# Fitting a nanobody to a NifB/NifX family protein

A proline sits in a loop between a short strand and a helix, its ring offering a small, rigid, nonpolar surface. Strand, loop and helix together form the site on our target, a NifB/NifX family molybdenum-iron cluster-binding protein from Fundidesulfovibrio. The binder is a nanobody, a single antibody domain with three binding loops, CDR1 to CDR3.

Target sequence: MRSKRVLIPLYRDEVAPRFDLASAALVAVVTPGEEAIPTTDFLLPQPSAEGVCDLVLQKDVDVVICGAIEEEYYHYLRWKRVEVLDNVAAPARVALERFAKGALRAGDILFAKGGSDAR

Starting nanobody: DVQLVESGGGLVNPGGSLRLSCAASGRTSSVNVVGWFRQAPGKEREFVVAIAGDRILNDAVSLEGRFTISRDNAKNTVYLQINSLRPEDTAVYYCASAQFVSVDNYGDPSSYDYWGQGTLVTVSS

Structure prediction before any mutation:
């Protein structure tokens, strides 16, 4: 059984809209057939695309789920054999769960409408 | 490599104050998080406070308000101001650094890659 390590740059509890401005990222271990998805949040004290890329490599990340990413860094990650699902707008946990089901696509917008009464 | 050197320890009366310094040298671009730990004789190493960018990472020791961390990036130096010193503050104080720490584990010494040699603070009884 092969796990995948997934990194999501964060803005609060959401996928960060910009890859280069995230001040935190989660790293998750997604294992086929397992419902639980263990995650660890890391601080990115100097937000930068370079910092995110360094964390990706340091943690042996297989997949990045992110918002907007500059082409230079997209190609860098792909050159390092890291899958990139970019332009995702979603709560980070929702994106992660959709990825685990094999249903997440680049460009997905996954904000729930049923929560509008939570004001 | 990163080298961390603490200074500012010494003997002080109860109620006194000390400012500890942690000077970083070497590959300082990887000194993104600096934490202060302390170890009293016969006790486990205890997290005091850390700083990550402009974010202060506190616990119960630092939240008493007697410990203030600050950073001077131009000098690659982090300071720990300790006020209202008590005999139970007697310990060796260590600084430690890491490029990344977890929000859940930043108080765990194993989260830090580089360590100073420590500086002794003794508060007389």
């Amino acid at each position: 059984m092969r796990s995948k390590r997934v990194l999501i740059p964060l803005y609060r509890d959401e996928v960060a809209p910009r890859f280069d401005l995230a001040s935190a990222a989660l790293v998750a271990v997604v294992t086929p057939g397992e419902e639980a998805i263990p995650t660890t949040d890391f601080l990115l004290p100097q937000p930068s695309a370079e910092g995110v890329c360094d964390l990706v490599l340091q943690k042996d990340v297989d997949v990045v789920i992110c918002g907007a990413i500059e082409e230079e860094y997209y190609h860098y990650l792909r050159w390092k054999r890291v899958e990139v699902l970019d332009n995702v707008a979603a709560p980070a946990r929702v994106a992660l769960e959709r990825f685990a089901k094999g249903a997440l696509r680049a460009g997905d917008i996954l904000f729930a409408k049923g929560g509008s009464d939570a004001r | 490599d990163v080298q961390l050197v603490e200074s500012g320890g010494g003997l002080v009366n109860p109620g006194g104050s000390l400012r500890l310094s942690c000077a970083a040298s070497g590959r300082t671009s990887s000194v993104n998080v600096v934490g202060w730990f302390r170890q009293a004789p016969g006790k486990e190493r205890e997290f005091v406070v850390a700083i990550a960018g402009d974010r202060i990472l506190n616990d119960a020791v630092s939240l008493e308000g007697r410990f203030t961390i600050s950073r001077d990036n131009a000098k690659n130096t982090v300071y720990l101001q300790i006020n209202s010193l008590r005999p139970e503050d007697t310990a060796v104080y260590y600084c430690a650094s890491a490029q990344f720490v977890s929000v859940d584990n930043y108080g765990d010494p194993s989260s830090y890659d580089y360590w100073g040699q420590g500086t002794l603070v003794t508060v007389s009884s």

Residues are numbered sequentially along each chain, not by an antibody convention. Every structure and binding effect below is computed, and nothing has been measured.

At the start, the binder's Asn32 and Ala52 rest against that proline, Pro45, and its Leu57 lies on the target's Leu43. CDR3 runs along the strand, where Val101 and Val103 form backbone hydrogen bonds with the target's Leu43 and Asp41, respectively. The binder's Phe100 nestles between loop and helix, while its Gln99 hydrogen-bonds to the target's Asp54.

Each candidate is compared with the parent sequence, meaning the best design so far.

## 1. Ala52Asp and Gly53His

With Ala52Asp and Gly53His in CDR2, the candidate comes out far behind in the prediction. In the parent, Ala52 sits against the target's Pro45 and Gly53 just grazes it. The edited nanobody cannot be placed reliably, so its contacts are unknown. A charge and a bulky ring may be too much beside the proline, though their effects cannot be separated.

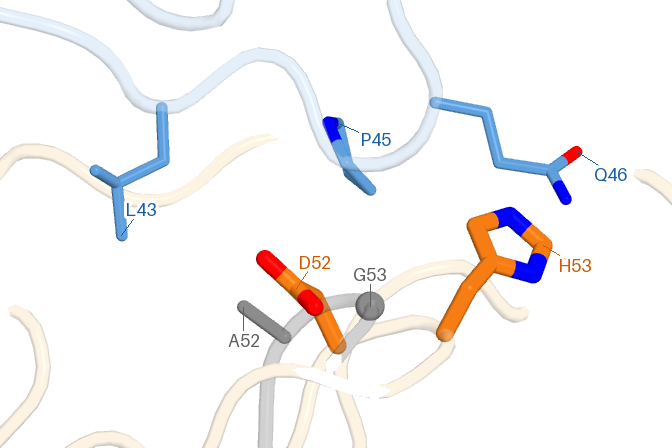
Ala52Asp and Gly53His, with old side chains in gray, new ones in orange, and the target's Leu43, Pro45 and Gln46 in blue. In every panel, a dashed line is a polar contact in that particular model; the text goes by what most predictions agree on, which may be fewer bonds.

## 2. Leu57Gln

Leu57Gln, also in CDR2, is predicted to destabilize the complex. The original leucine makes a hydrophobic contact with the target's Leu43, whereas the glutamine version finds no convincing position on the target. A polar amide is probably a poorer partner for that oily side chain, and Leu57 stays.

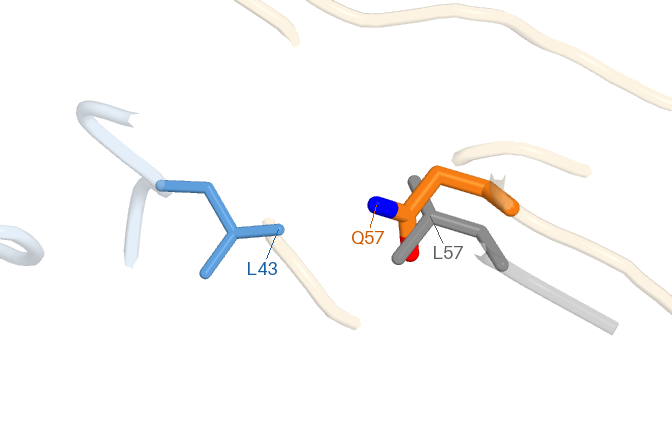
Leu57Gln beside the target's Leu43.

## 3. Asn32Ser and Gly53Val

Pairing Asn32Ser in CDR1 with Gly53Val in CDR2 is predicted to be damaging. Both original residues border the target's Pro45, and no dependable arrangement emerges once they are replaced. Serine may be too short to reach the ring, or valine may crowd a spot that suits glycine. Neither swap is kept.

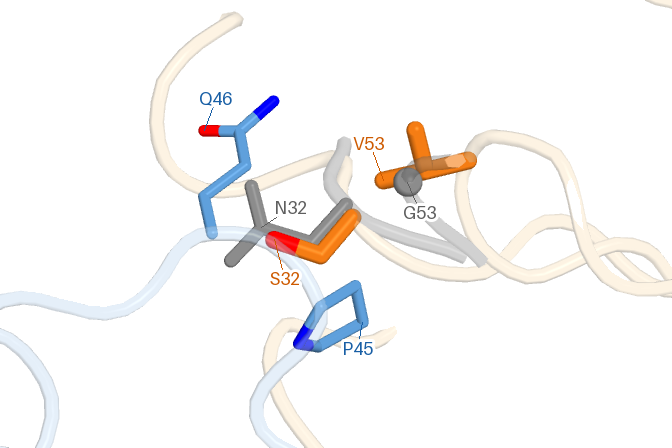
Asn32Ser and Gly53Val with the target's Pro45 and Gln46.

## 4. Ala52Trp

Ala52Trp is predicted to destabilize the complex severely. Alanine meets the target's Pro45 with just a methyl group, and with tryptophan the binding geometry becomes uncertain. Both candidates that enlarge position 52, one with a charge and one with an aromatic ring, fare badly, which suggests that space here is tight.

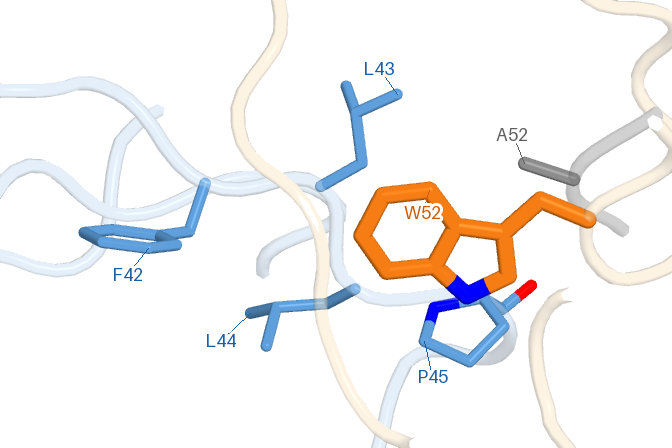
Ala52Trp with the target's Phe42, Leu43, Leu44 and Pro45.

## 5. Asn32Gln

The Asn32Gln candidate comes out ahead in the prediction. Asparagine rests on the target's Pro45, and glutamine keeps that contact while also reaching its neighbor Gln46. The extra methylene group seems to carry the same amide farther along the target's loop. This candidate becomes the parent sequence.

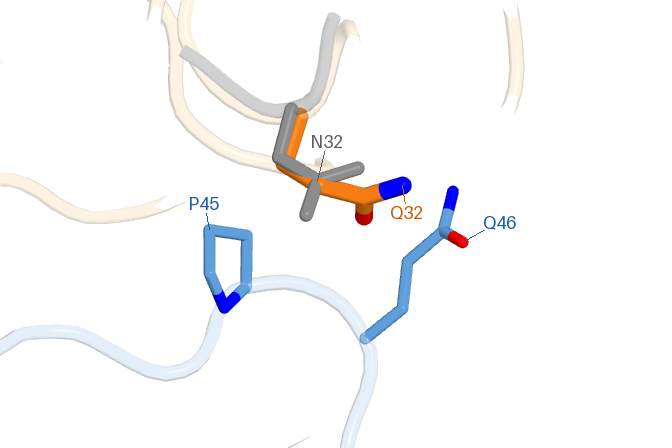
Asn32Gln beside the target's Pro45 and Gln46.

## 6. Ser102Asp and Val103Arg

Together, the CDR3 swaps Ser102Asp and Val103Arg are predicted to stabilize the complex. Position 102 shifts its contact from the target's Phe42 to Thr40. Arg103 preserves valine's backbone hydrogen bond to the target's Asp41 and its packing against Asp41 and Leu43, and adds a salt bridge to Asp41. The binder's Val101 also settles against Leu43.

Arginine suits such a spot, with a hydrocarbon stem for packing and a positive tip for the acid, but this candidate alone cannot divide the credit. Both swaps are carried forward.

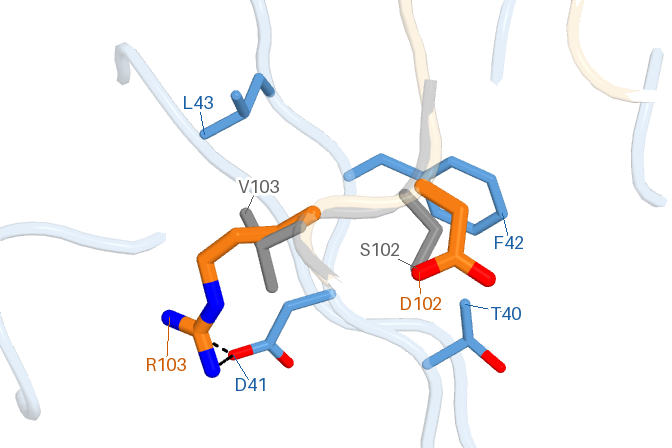
Ser102Asp and Val103Arg along the target's Thr40, Asp41, Phe42 and Leu43.

## 7. Gln32Phe

Gln32Phe is predicted to be highly damaging. In the current parent, Gln32 touches the target's Pro45 and Gln46 and hydrogen-bonds to the latter. Phenylalanine lies against Leu43, Leu44 and Pro45 instead. The binder's Phe100 gains contact with the proline, while its Ala52 loses it. The new hydrophobic packing apparently cannot repay the lost hydrogen bond and the altered fit, so Gln32 remains.

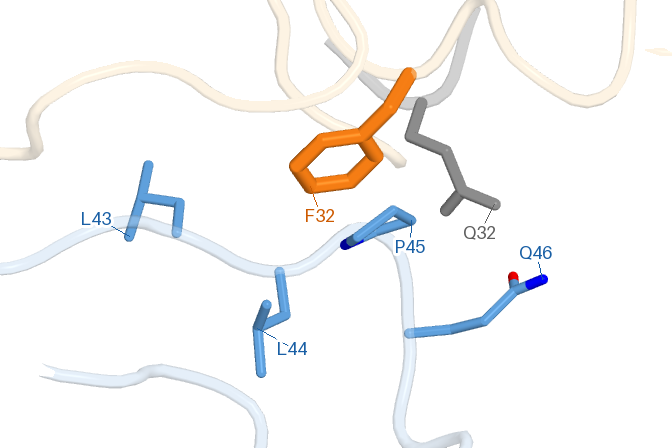
Gln32Phe with the target's Leu43, Leu44, Pro45 and Gln46.

## 8. Gln32Arg and Arg103Leu

Combining Gln32Arg with Arg103Leu leaves the candidate far behind in the prediction. The swaps remove the amide that bonds to the target's Gln46 and the charge that pairs with its Asp41. No trustworthy model of the complex results, and either change, or both, could be responsible.

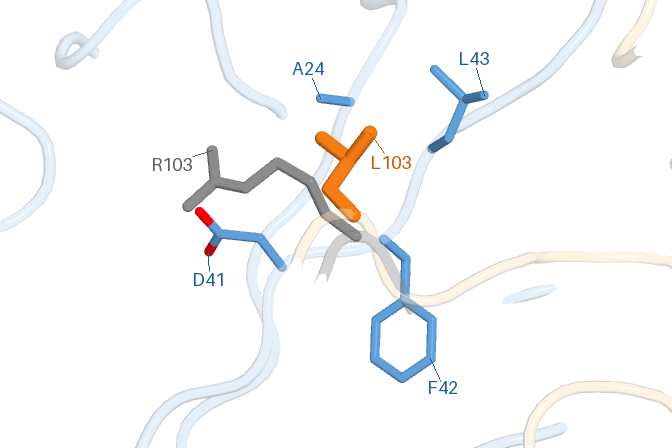
Arg103Leu with the target's Ala24, Asp41, Phe42 and Leu43.

## 9. Arg103Pro

Arg103Pro is predicted to destabilize the complex greatly. Arginine holds the target's Asp41 through both backbone and side chain. Proline has no charge, lacks a backbone amide hydrogen to donate, and generally fits strand pairing poorly. That is a plausible cause, although the candidate's placement is too uncertain to confirm it.

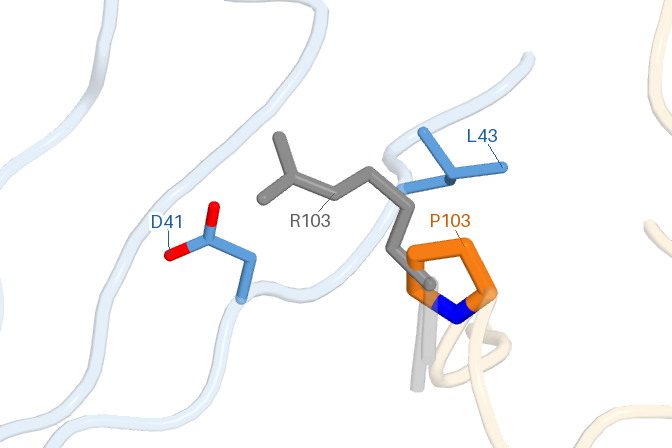
Arg103Pro beside the target's Asp41 and Leu43.

## 10. Arg103Val

Arg103Val, which restores the starting residue, comes out far behind in the prediction. Valine retains the backbone hydrogen bond to the target's Asp41 and the packing against Asp41 and Leu43. Only the salt bridge disappears, which points to the charge as arginine's main contribution.

The binder's Asp102 is still present, so the loss may also reflect an uncompensated negative charge near an acidic part of the target. Arg103 stays.

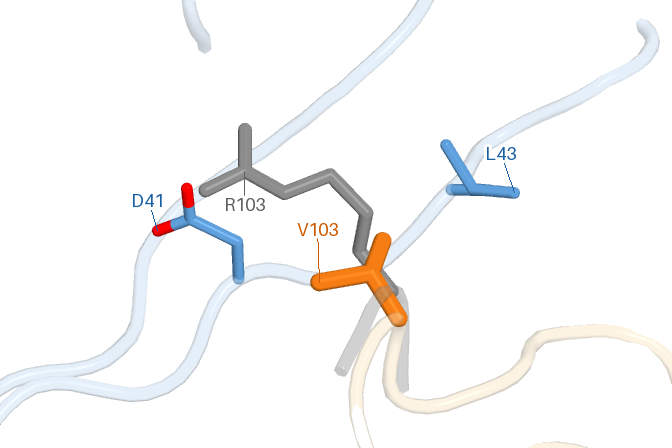
Arg103Val with the target's Asp41 and Leu43.

## 11. Asp108Pro

Farther along CDR3, Asp108Pro is predicted to be advantageous. Neither residue makes lasting contact with the target, and the binder's Phe100 even loses touch with the target's Leu44, so the contacts do not explain the gain. Proline might stiffen the loop, or shedding a negative charge might help. Pro108 joins the parent sequence.

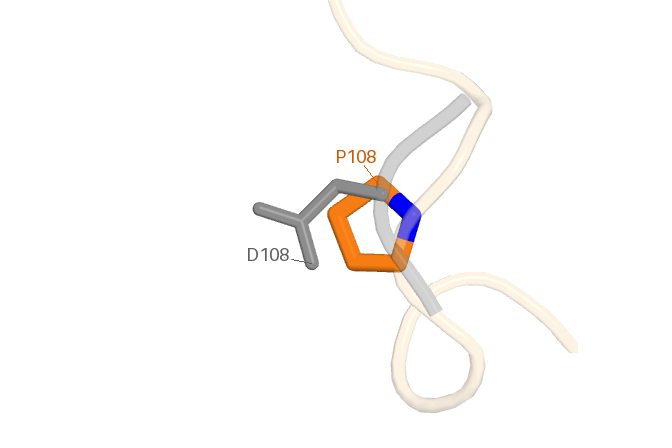
Asp108Pro, with no target residue near enough to be drawn.

## 12. Leu57Trp

The prediction puts Leu57Trp far behind. In this parent, Leu57 only brushes the target's Leu43, and tryptophan makes fuller contact with it. Elsewhere, the binder's Phe100 regains the target's Leu44, while the binder's Val33 comes away from Pro45. The large ring may shift the nanobody's seating, though these changes hardly account for so large a drop. Leucine is retained.

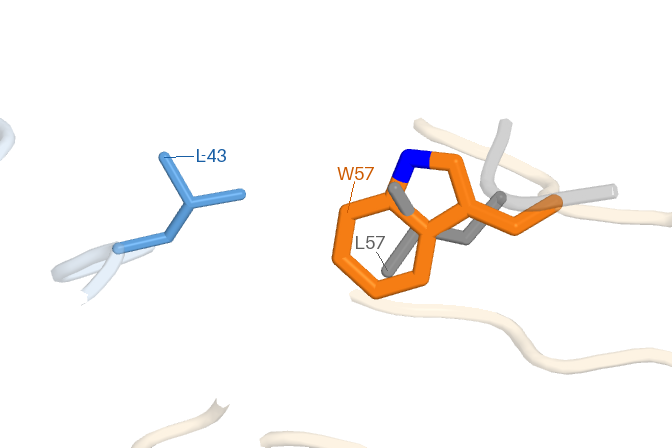
Leu57Trp next to the target's Leu43.

## 13. Arg103Leu

On its own, Arg103Leu is predicted to be very damaging. Leucine could in principle pack against the target's Leu43, but it cannot replace the salt bridge to Asp41, and the nanobody finds no well-defined position. Losing arginine may thus have been enough to sink candidate 8, which leaves the effect of Gln32Arg unknown.

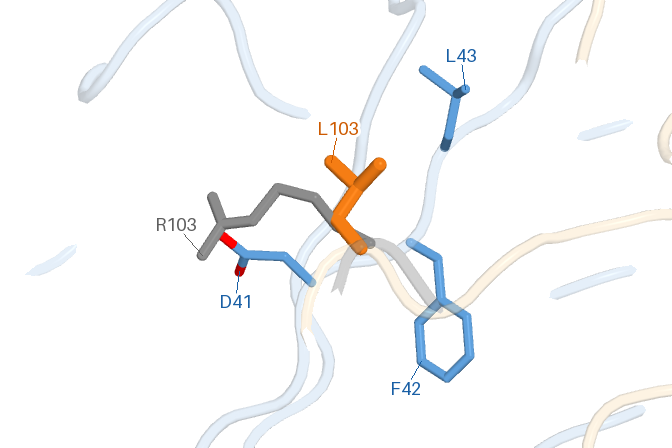
Arg103Leu beside the target's Asp41, Phe42 and Leu43.

## 14. Ala98Ile

Ala98Ile, near the base of CDR3, is predicted to stabilize the complex. Neither alanine nor isoleucine steadily touches the target, but the neighbors change. The binder's Gln99 adds a hydrogen bond to the target's Gln58, and Phe100 gains packing against the target's Phe42 and Leu44, while the binder's Val33 loses contact with Pro45.

The larger, branched side chain may brace CDR3 from within, presenting the following residues more favorably. Ile98 is carried forward.

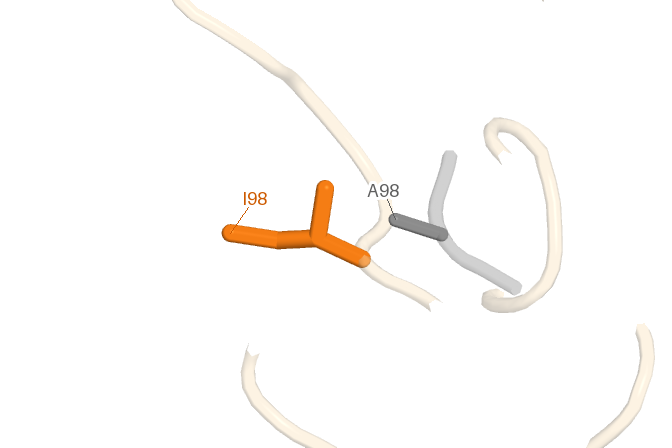
Ala98Ile, with no target residue within drawing distance.

## 15. Val101Ile

Val101Ile is predicted to be tolerated, finishing about level with the parent sequence. Both residues form a backbone hydrogen bond with the target's Leu43, and isoleucine also leans against it. The added contact brings no clear benefit, suggesting that the backbone does the main work here. The parent keeps valine.

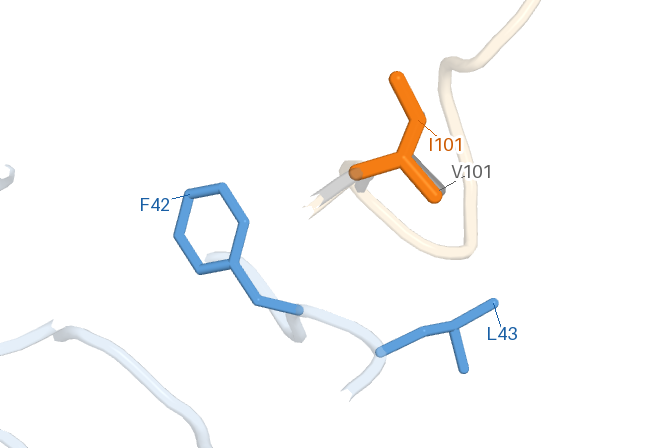
Val101Ile with the target's Phe42 and Leu43.

## 16. Gln99Val and Asp102Tyr

Gln99Val and Asp102Tyr together are predicted to destabilize the complex sharply. In the parent, Gln99 hydrogen-bonds to Asp54 and Gln58 on the target's helix, and Asp102 rests on the target's Thr40. Valine's side chain cannot make those bonds, and tyrosine may crowd the strand. With no reliable structure for the pair, the cause stays open, and neither swap is adopted.

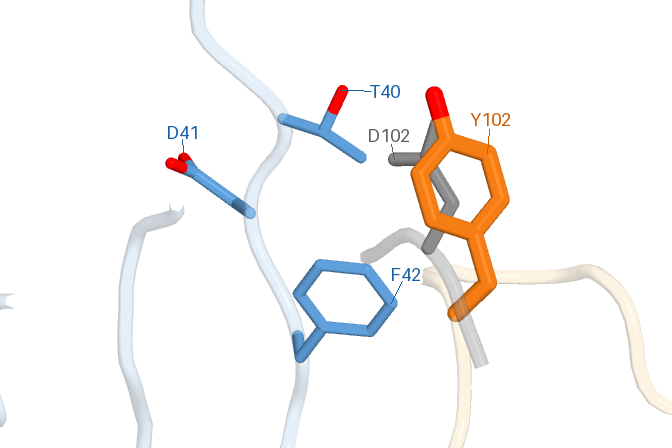
Asp102Tyr with the target's Thr40, Asp41 and Phe42.

## The resulting design

The best design is candidate 14, which carries Asn32Gln, Ala98Ile, Ser102Asp, Val103Arg and Asp108Pro. It comes out far ahead of the starting nanobody in the prediction, and its interface is modelled with confidence.

Final nanobody: DVQLVESGGGLVNPGGSLRLSCAASGRTSSVQVVGWFRQAPGKEREFVVAIAGDRILNDAVSLEGRFTISRDNAKNTVYLQINSLRPEDTAVYYCASIQFVDRDNYGPPSSYDYWGQGTLVTVSS

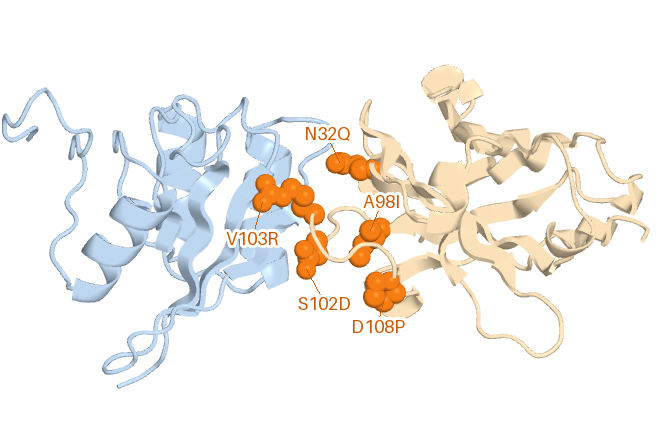
The whole final complex, with the target in pale blue, the binder in pale orange, and side chains that differ from the start as orange spheres.

## What this target wants from a binder

Along the target's strand, the predictions favor backbone pairing from binder positions 101 and 103, with an arginine at 103 to form a salt bridge with the target's Asp41. Valine and isoleucine serve about equally at 101. Asp102 arrives alongside the arginine and has no demonstrated benefit of its own.

At the target's loop, the favored residues are a glutamine at binder position 32, long and polar enough to engage Pro45 and Gln46, and a small alanine at 52. Glycine remains at 53, though it is never changed alone. Against the target's Leu43, a medium-sized hydrophobic residue at binder position 57 does better than a polar or a very large one.

Toward the helix, the modelled interface uses the binder's Gln99 for hydrogen bonds to the target's Asp54 and Gln58. Its Phe100, which is never varied, lays an aromatic ring among the target's Phe42, Leu44, Gly51, Asp54, Leu55 and Gln58. Behind these contacts, the predictions favor Ile98 and Pro108 in the binder, possibly because they shape CDR3.

The changes to avoid are removing the positive charge at 103, putting proline into the paired backbone, and placing large aromatic rings at 32, 52 or 57. At this site, the predictions favor matching side-chain length and charge over adding hydrophobic bulk at the contact surface.